# Designing a minibinder against the MGS-like domain of PurH

A valine sits at the very end of our target's sequence, just past a beta strand. Like its neighbors, it offers a partner two kinds of chemistry: a greasy side chain and a polar backbone. The target is the MGS-like domain of the bifunctional purine biosynthesis protein PurH, from Prochlorococcus marinus subsp. pastoris.

Target sequence: MSPLALVSVSDKKNIIPFCTELVEKFNYKILSSGGTAKHLMEAKIPVIKVADFTNSPEILGGRVKTLHPKIHGGILAKRTDEEHKKDIEAYDLELIELVVVNLYPFKKTVEKGSKWEDAIENIDIGGPSMIRSAAKNHKDVSVLV

Starting minibinder, 71 residues: MDEFEIDKYIQIARATKRNGRNLKIVIRFLLPDEKAFEKIVSKLSKIKEDDPNFDEKMEEVLELVKELASQ

Predicted complex (target, then binder):
């Protein structure tokens, strides 16, 4: 059964070759949203959209798209814990083994000496939340930032 | 890739060392040269999950990856 990678990057440099190898060399399925998903699909990489994966639309102008139990459940479920296995089955969780997220817009904004107001507009919530979930479940989930 | 980024990905590799597929993905990212990557994959295949010296052998491999990535 193919493993699932969640890919959400603001810096799309080299993301096409990387995701191509994930699919072709490492047999991964790609879960993605927004501009990342669009970019990958334009390059003909097979992508599962987060909205289709969660069966929930993106809301609040895209501020809420990955903040969903199916995403964080897929990241946080301990694979060897018997109570978690019951929840995986009961709620039909699909497990996420790799999280690829970068915080490029915020980091780049700060590095350019941007105004404080611009830095605040570039605060990413979804990405850090997924990183924190992956780090909490580091025995089962890998994160690339 | 600068030394700061190399050190970052070596730490990520260390954290994922028990997941063979994901470890290879991190190392592939560090080593775009196919010959260098395949050399590391060969060394990894010789380290069994239940090896009493797993951590030591893995650190030796990761140090080699760091050296190759720095070239």
């Amino acid at each position: 059964m193919s493993p699932l990678a969640l890919v959400s990057v603001s810096d799309k440099k080299n993301i096409i070759p990387f995701c191509t190898e994930l699919v072709e060399k490492f047999n991964y399925k790609i879960l993605s949203s927004g501009g990342t998903a669009k970019h990958l699909m334009e390059a003909k990489i097979p992508v599962i959209k987060v909205a289709d994966f969660t069966n929930s639309p993106e809301i609040l102008g895209g501020r809420v798209k990955t903040l969903h139990p199916k995403i964080h459940g897929g990241i946080l479920a301990k694979r060897t814990d018997e109570e978690h296995k019951k929840d995986i089955e009961a709620y039909d969780l699909e497990l996420i083994e790799l999280v690829v997220v970068n915080l490029y817009p915020f980091k780049k904004t700060v590095e350019k000496g941007s105004k404080w107001e611009d830095a605040i507009e570039n605060i990413d919530i979804g990405g850090p939340s997924m990183i924190r979930s992956a780090a909490k479940n580091h025995k089962d989930v890998s994160v690339l930032v | 890739m600068d030394e700061f980024e190399i050190d970052k990905y070596i730490q990520i590799a260390r954290a994922t060392k028990r997941n063979g597929r994901n470890l290879k993905i991190v190392i592939r990212f560090l080593l775009p040269d196919e010959k260098a990557f395949e050399k590391i994959v060969s060394k990894l295949s010789k380290i069994k999950e239940d090896d009493p010296n797993f951590d030591e052998k893995m650190e030796e491999v990761l140090e080699l990856v760091k050296e190759l990535a720095s070239q």

Every structure and binding outcome here is computed, and none is measured. Each round adds mutations to the current lead, meaning the best design so far. At first that is the starting binder, which has no reliable predicted position on the target.

## The binder's first two helices

In round 1, swapping I25V+F29Y into the starting design leaves predicted binding about the same. Both positions lie on binder helix 2. The new Val25 rests against the target's Phe18, Leu22 and Phe26, a hydrophobic stripe along one helix, and the new Tyr29 also meets Phe18. These plausible contacts bring no clear gain, so the pair is dropped.

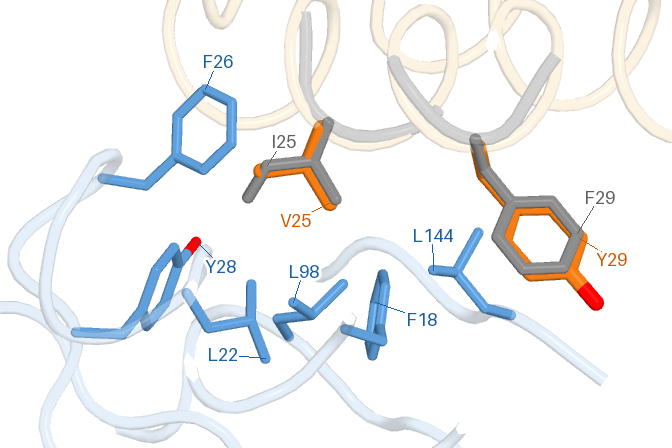
I25V+F29Y near target Phe18, Leu22 and Phe26, with old side chains in gray, new ones in orange and target residues in blue. Dashes in these pictures mark polar contacts in a single prediction; a bond that most other predictions lack is treated as absent in the text.

Round 2 gives the binder Y9N+I12S+F29Y, and it is predicted to outperform the starting design by a wide margin. On binder helix 1, Asn9 lies against target Leu144 and Val145 and hydrogen-bonds to the Val145 backbone, while binder Ser12 bonds to the backbone of target Val143. From helix 2, Tyr29 nestles among target Phe18, Val100, Leu144 and Val145, and also bonds to the Val145 backbone.

Small polar side chains probably suit this stretch of backbone better than the bulky ones they replace, though the three mutations share the credit. This becomes the current lead.

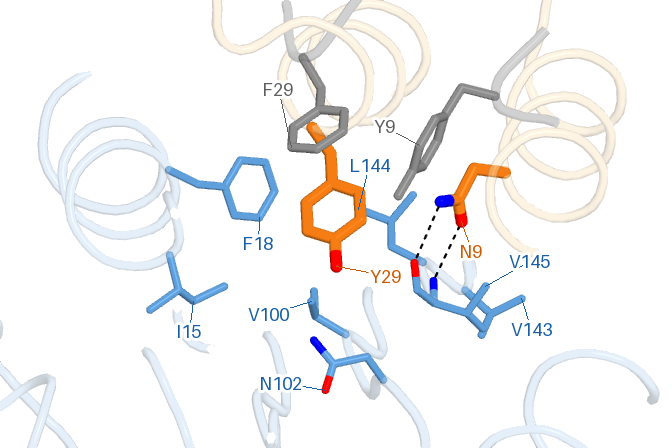
F29Y and Y9N among target Phe18, Val100, Val143, Leu144 and Val145.

## The rim at binder positions 5 and 24

Round 3, E5T+K24T: predicted binding holds steady against the current lead. Binder Thr5 touches target Val145 as the glutamate did, and Thr24 reaches target Phe26, where the lysine had no lasting contact. The binder also gains a hydrogen bond from Thr16 to target Ser142, and its Arg21 meets target Pro3 and Tyr28. Extra contacts need not make a better design, and the lead stays.

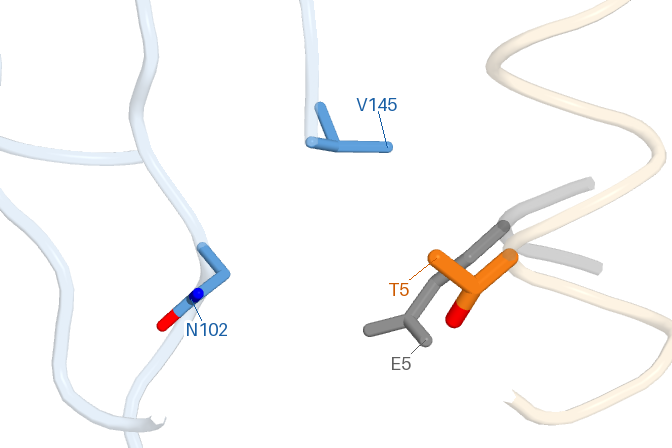
E5T beside target Asn102 and Val145.

Round 4 models E5P+K24R, which appears to impair binding severely. Binder Pro5 still touches target Val145, but binder Tyr29 stops packing against that valine, and the new Arg24 sits near the like-charged target Lys25. Proline may disturb helix 1, the charges may repel, or both. Neither mutation is kept.

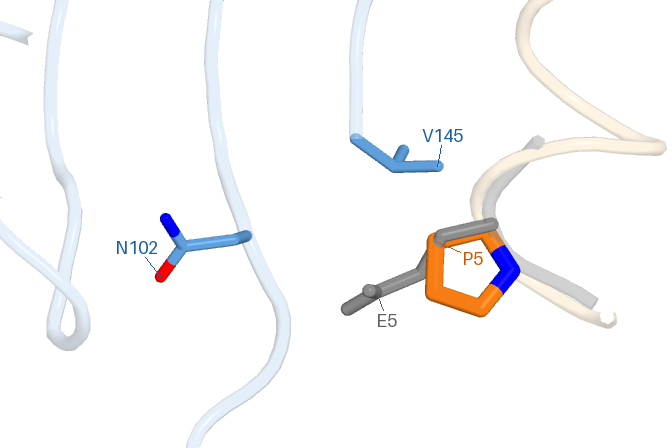
E5P beside target Asn102 and Val145.

## Facing the target's strand and helix

Swapped into the current lead in round 5, N9D+S12V+R21Y sharply weakens predicted binding. The binder no longer has a dependable placement, so we can only reason from the old contacts. Its Asn9 and Ser12 bonded to the target backbone, and neither aspartate nor valine has a side chain that normally donates a hydrogen bond. Replacing Arg21 also changes a contact with target Phe26, so the blame cannot be assigned. The lead is unchanged.

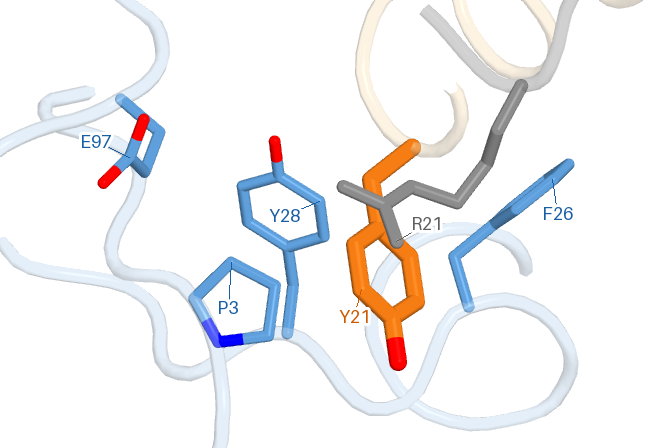
R21Y with target Pro3, Phe26, Tyr28 and Glu97.

The round 6 binder carries R21G+R28P and falls far short of the current lead in modeled binding. In the lead, Arg21 leans on target Phe26 and Arg28 forms a salt bridge with target Glu21. The variant finds no convincing way to dock and is discarded. Glycine and proline both tend to destabilize helices, so the damage may extend to binder helix 2 itself.

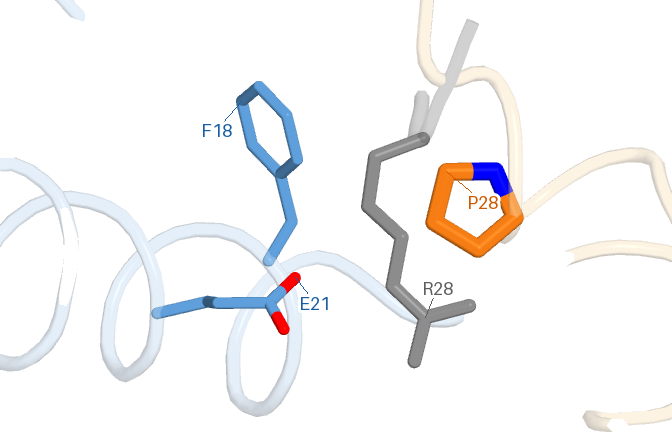
R28P near target Phe18 and Glu21, with the variant laid onto the earlier design's pose.

Round 7, N9F+Y29F: predicted binding deteriorates steeply, again without a trustworthy placement. The binder's Asn9 amide and Tyr29 hydroxyl can each bond to the backbone of target Val145, and phenylalanine offers no such group. The lost bonds are a likely cause, although a bulky ring at position 9 could also crowd the site. We keep the lead.

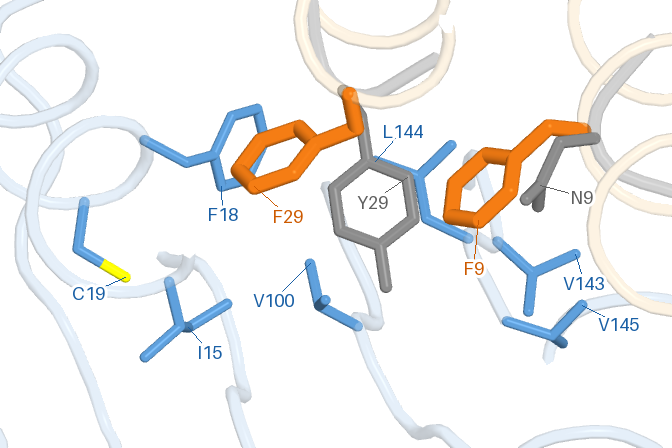
Y29F and N9F near target Phe18, Val100, Leu144 and Val145, with the variant laid onto the earlier design's pose.

## Along binder helix 1

Round 8 models A15N, and it appears to enhance binding. Binder Ala15 has no consistent contact with the target, whereas the longer asparagine reaches His138 in a target loop. A polar amide is a reasonable neighbor for histidine, and it probably helps by extending the interface. A15N joins the current lead.

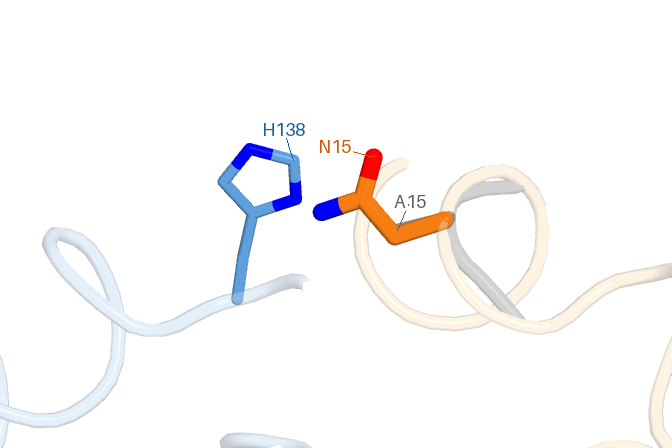
A15N next to target His138.

Introduced into that lead in round 9, K8A reduces predicted binding. Binder Lys8 lies against target Val145, which alanine only grazes, suggesting that lysine's long carbon chain is useful packing material. Hydrogen bonds from binder Tyr29 and Arg21 to the backbones of target Val145 and Phe26, respectively, also disappear. The extra Thr16 and Arg21 contacts of round 3 return without making up the loss, so Lys8 stays.

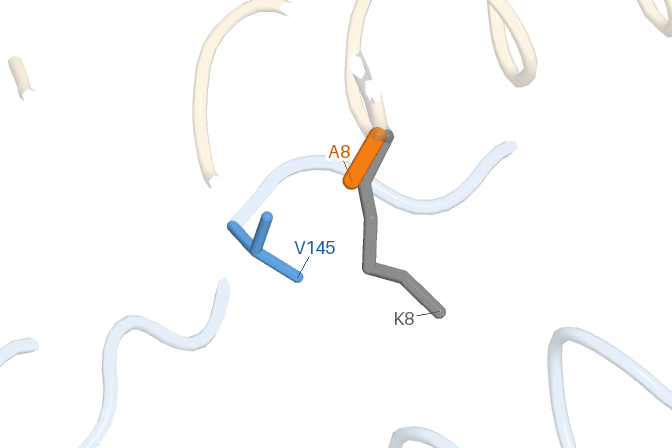
K8A next to target Val145.

## Behind the interface, on binder helices 3 and 4

In round 10 the binder carries E60K and roughly matches the current lead in predicted binding. Neither glutamate nor lysine at this helix 4 position keeps contact with the target, which may be why reversing the charge matters so little. The mutation is not adopted.

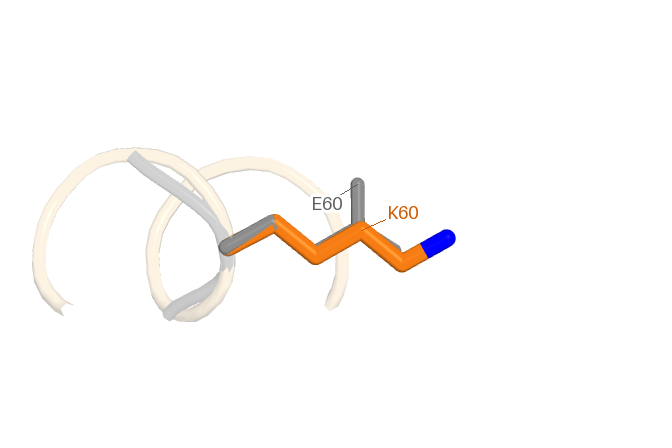
E60K, with no target residue close enough to be drawn.

Round 11, E34D+S70L: predicted binding improves over the current lead. Binder position 34 is on helix 3 and position 70 on helix 4, and neither engages the target steadily before or after. The contacts do not explain this gain, and we cannot tell which mutation supplies it. Both are carried forward.

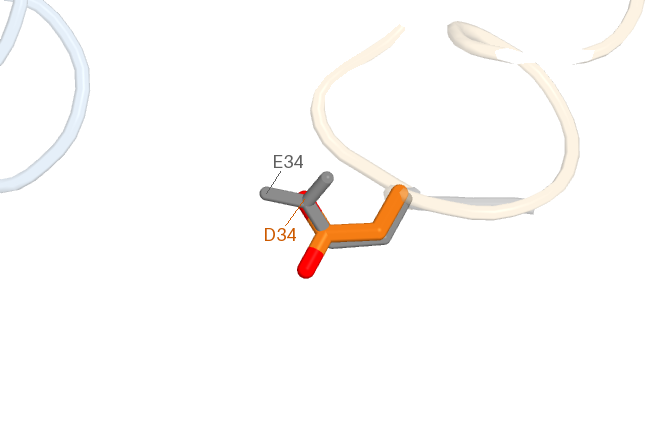
E34D, with no target residue close enough to be drawn.

## Around target Phe18, Leu144 and Val145

Round 12 models Y29N, which appears to weaken binding greatly. Binder Tyr29 spans target Phe18, Val100, Leu144 and Val145, but asparagine touches only Leu144 and makes no bond to the Val145 backbone. Other contacts shift too: binder Glu5 and Asn9 lose packing on target Val145 and Leu144, respectively, despite gains at binder Ser12, Thr16 and Arg21. Asparagine seems too short and polar to cover this hydrophobic patch, and the tyrosine stays.

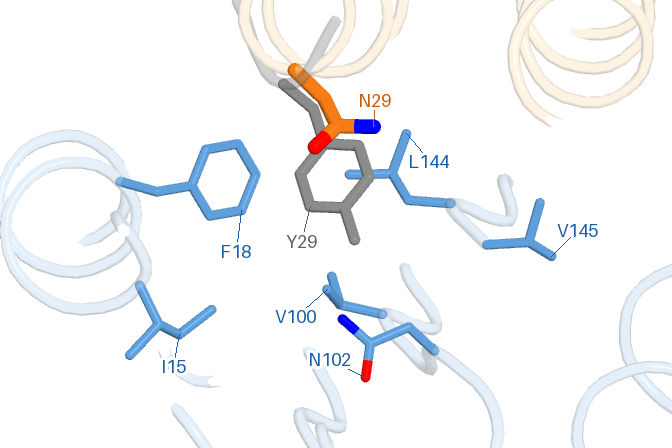
Y29N among target Phe18, Val100, Leu144 and Val145.

Placed in the current lead in round 13, K24Q+R28F+Y29I causes a large drop in predicted binding, and no reliable docking remains. Binder Lys24 only brushed target Phe26, so the other two mutations are likelier culprits. Phenylalanine cannot reproduce the salt bridge from Arg28 to target Glu21, and isoleucine lacks both the ring and the hydroxyl of Tyr29. All three are set aside.

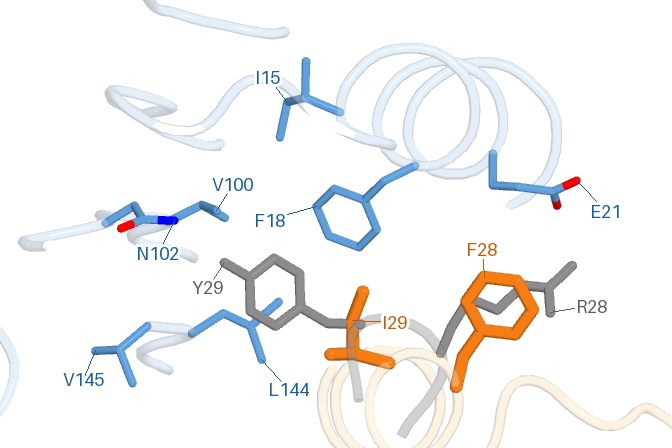
Y29I and R28F with target Phe18, Glu21, Val100, Leu144 and Val145.

The round 14 binder carries Y29F alone and is predicted to underperform the current lead. The ring still contacts target Phe18, Val100 and Leu144, but both the packing and the hydrogen bond at Val145 are gone. A new salt bridge from binder Arg21 to target Glu97 does not compensate. The loss is milder than with Y29N, which suggests that the ring and the hydroxyl each contribute. Tyr29 is retained.

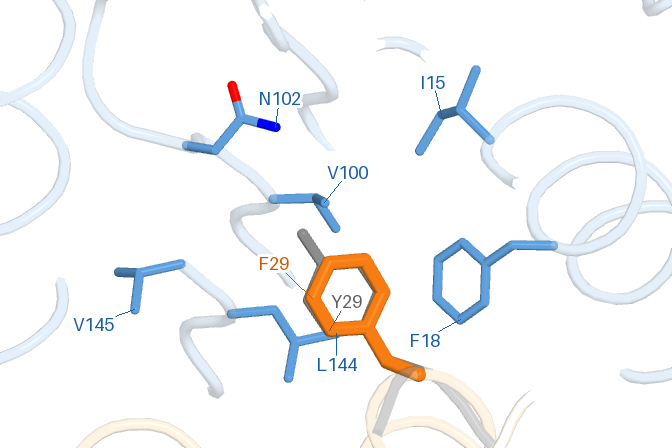
Y29F among target Phe18, Val100, Leu144 and Val145.

Round 15, N9H: computed binding falls far below that of the current lead. Like asparagine, binder His9 touches target Leu144 and Val145 and bonds to the Val145 backbone, so its own contacts do not explain the result. However, binder Glu5 and Lys8 both leave Val145, and binder Arg21 loses its bond to the target Phe26 backbone, even as the extra Thr16 and Arg21 contacts of round 3 reappear. The larger ring may nudge the binder out of position. Asn9 stays.

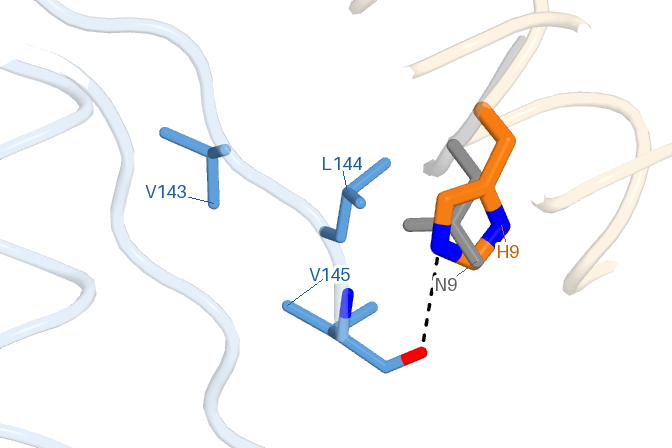
N9H beside target Val143, Leu144 and Val145.

Round 16 models K24F+Y29F, and the pair appears to impair binding. Binder Phe24 finds no lasting partner, where lysine skimmed target Phe26. As in round 14, binder Phe29 loses target Val145 while binder Arg21 pairs with target Glu97. The binder also gives up Asn9's packing on Val145 and Arg21's bond to Phe26. The missing hydroxyl could account for the decline, and the lead stands.

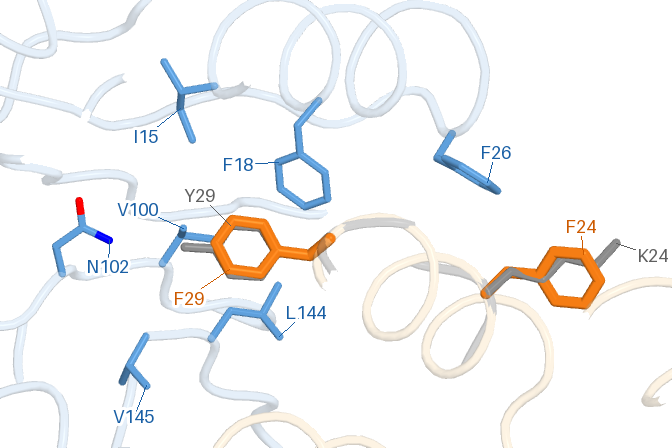
Y29F and K24F with target Phe18, Phe26, Val100, Leu144 and Val145.

Swapped into the current lead in round 17, R28E+Y29H lowers predicted binding drastically. Binder Glu28 puts a negative charge beside target Glu21, replacing a salt bridge with likely repulsion. Binder His29 keeps the bond to the target Val145 backbone but packs only against Leu144, and binder Glu5 and Asn9 lose packing too. Either mutation could be responsible, and neither is kept.

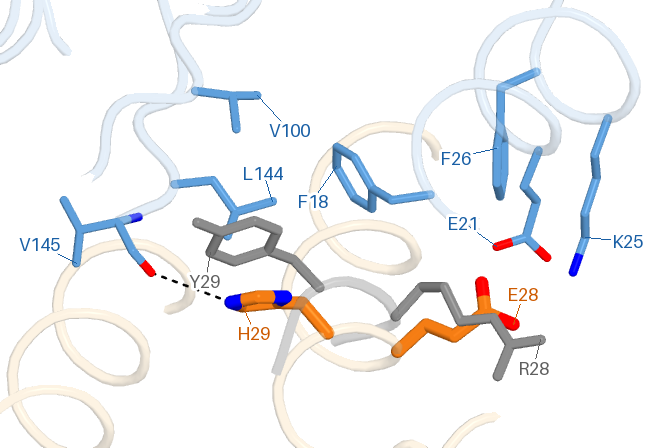
Y29H and R28E with target Phe18, Glu21, Leu144 and Val145.

## The whole interface

The best design overall comes from round 11 and carries Y9N+I12S+A15N+F29Y+E34D+S70L. Its interface is modeled with confidence, and it is predicted to bind far better than the starting design.

Final sequence: MDEFEIDKNIQSARNTKRNGRNLKIVIRYLLPDDKAFEKIVSKLSKIKEDDPNFDEKMEEVLELVKELALQ

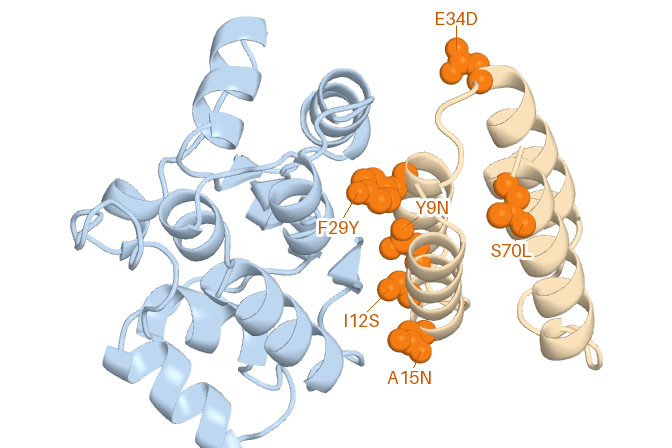
The final complex, with the target in pale blue, the binder in pale orange and side chains that differ from the start as orange spheres.

The predictions favor a binder that covers the target's hydrophobic patch while hydrogen-bonding to the backbone of Val143 and Val145. Tyrosine at binder position 29 does both jobs, and every replacement tried in the lead fares worse. Helix 1 is best served by small polar side chains, Asn9 and Ser12, though serine's contribution is never isolated. Single mutations also support a long side chain like lysine at position 8, against target Val145, and asparagine at 15, against target His138.

On binder helix 2, the favored design sets hydrophobic Ile25 against target Phe18, Leu22, Phe26 and Tyr28, and Val26 against target Leu144. Its Arg21 bonds to the target Phe26 backbone, and its Arg28 supplies a positive charge opposite target Glu21. None of these binder positions is tested alone, so their roles are less certain.

The predictions argue against bulky rings at binder position 9 and against giving up either the ring or the hydroxyl at 29. More tentatively, since the evidence comes from combined mutations, they disfavor proline or glycine in the contacting helices and like charges facing target Glu21 or Lys25.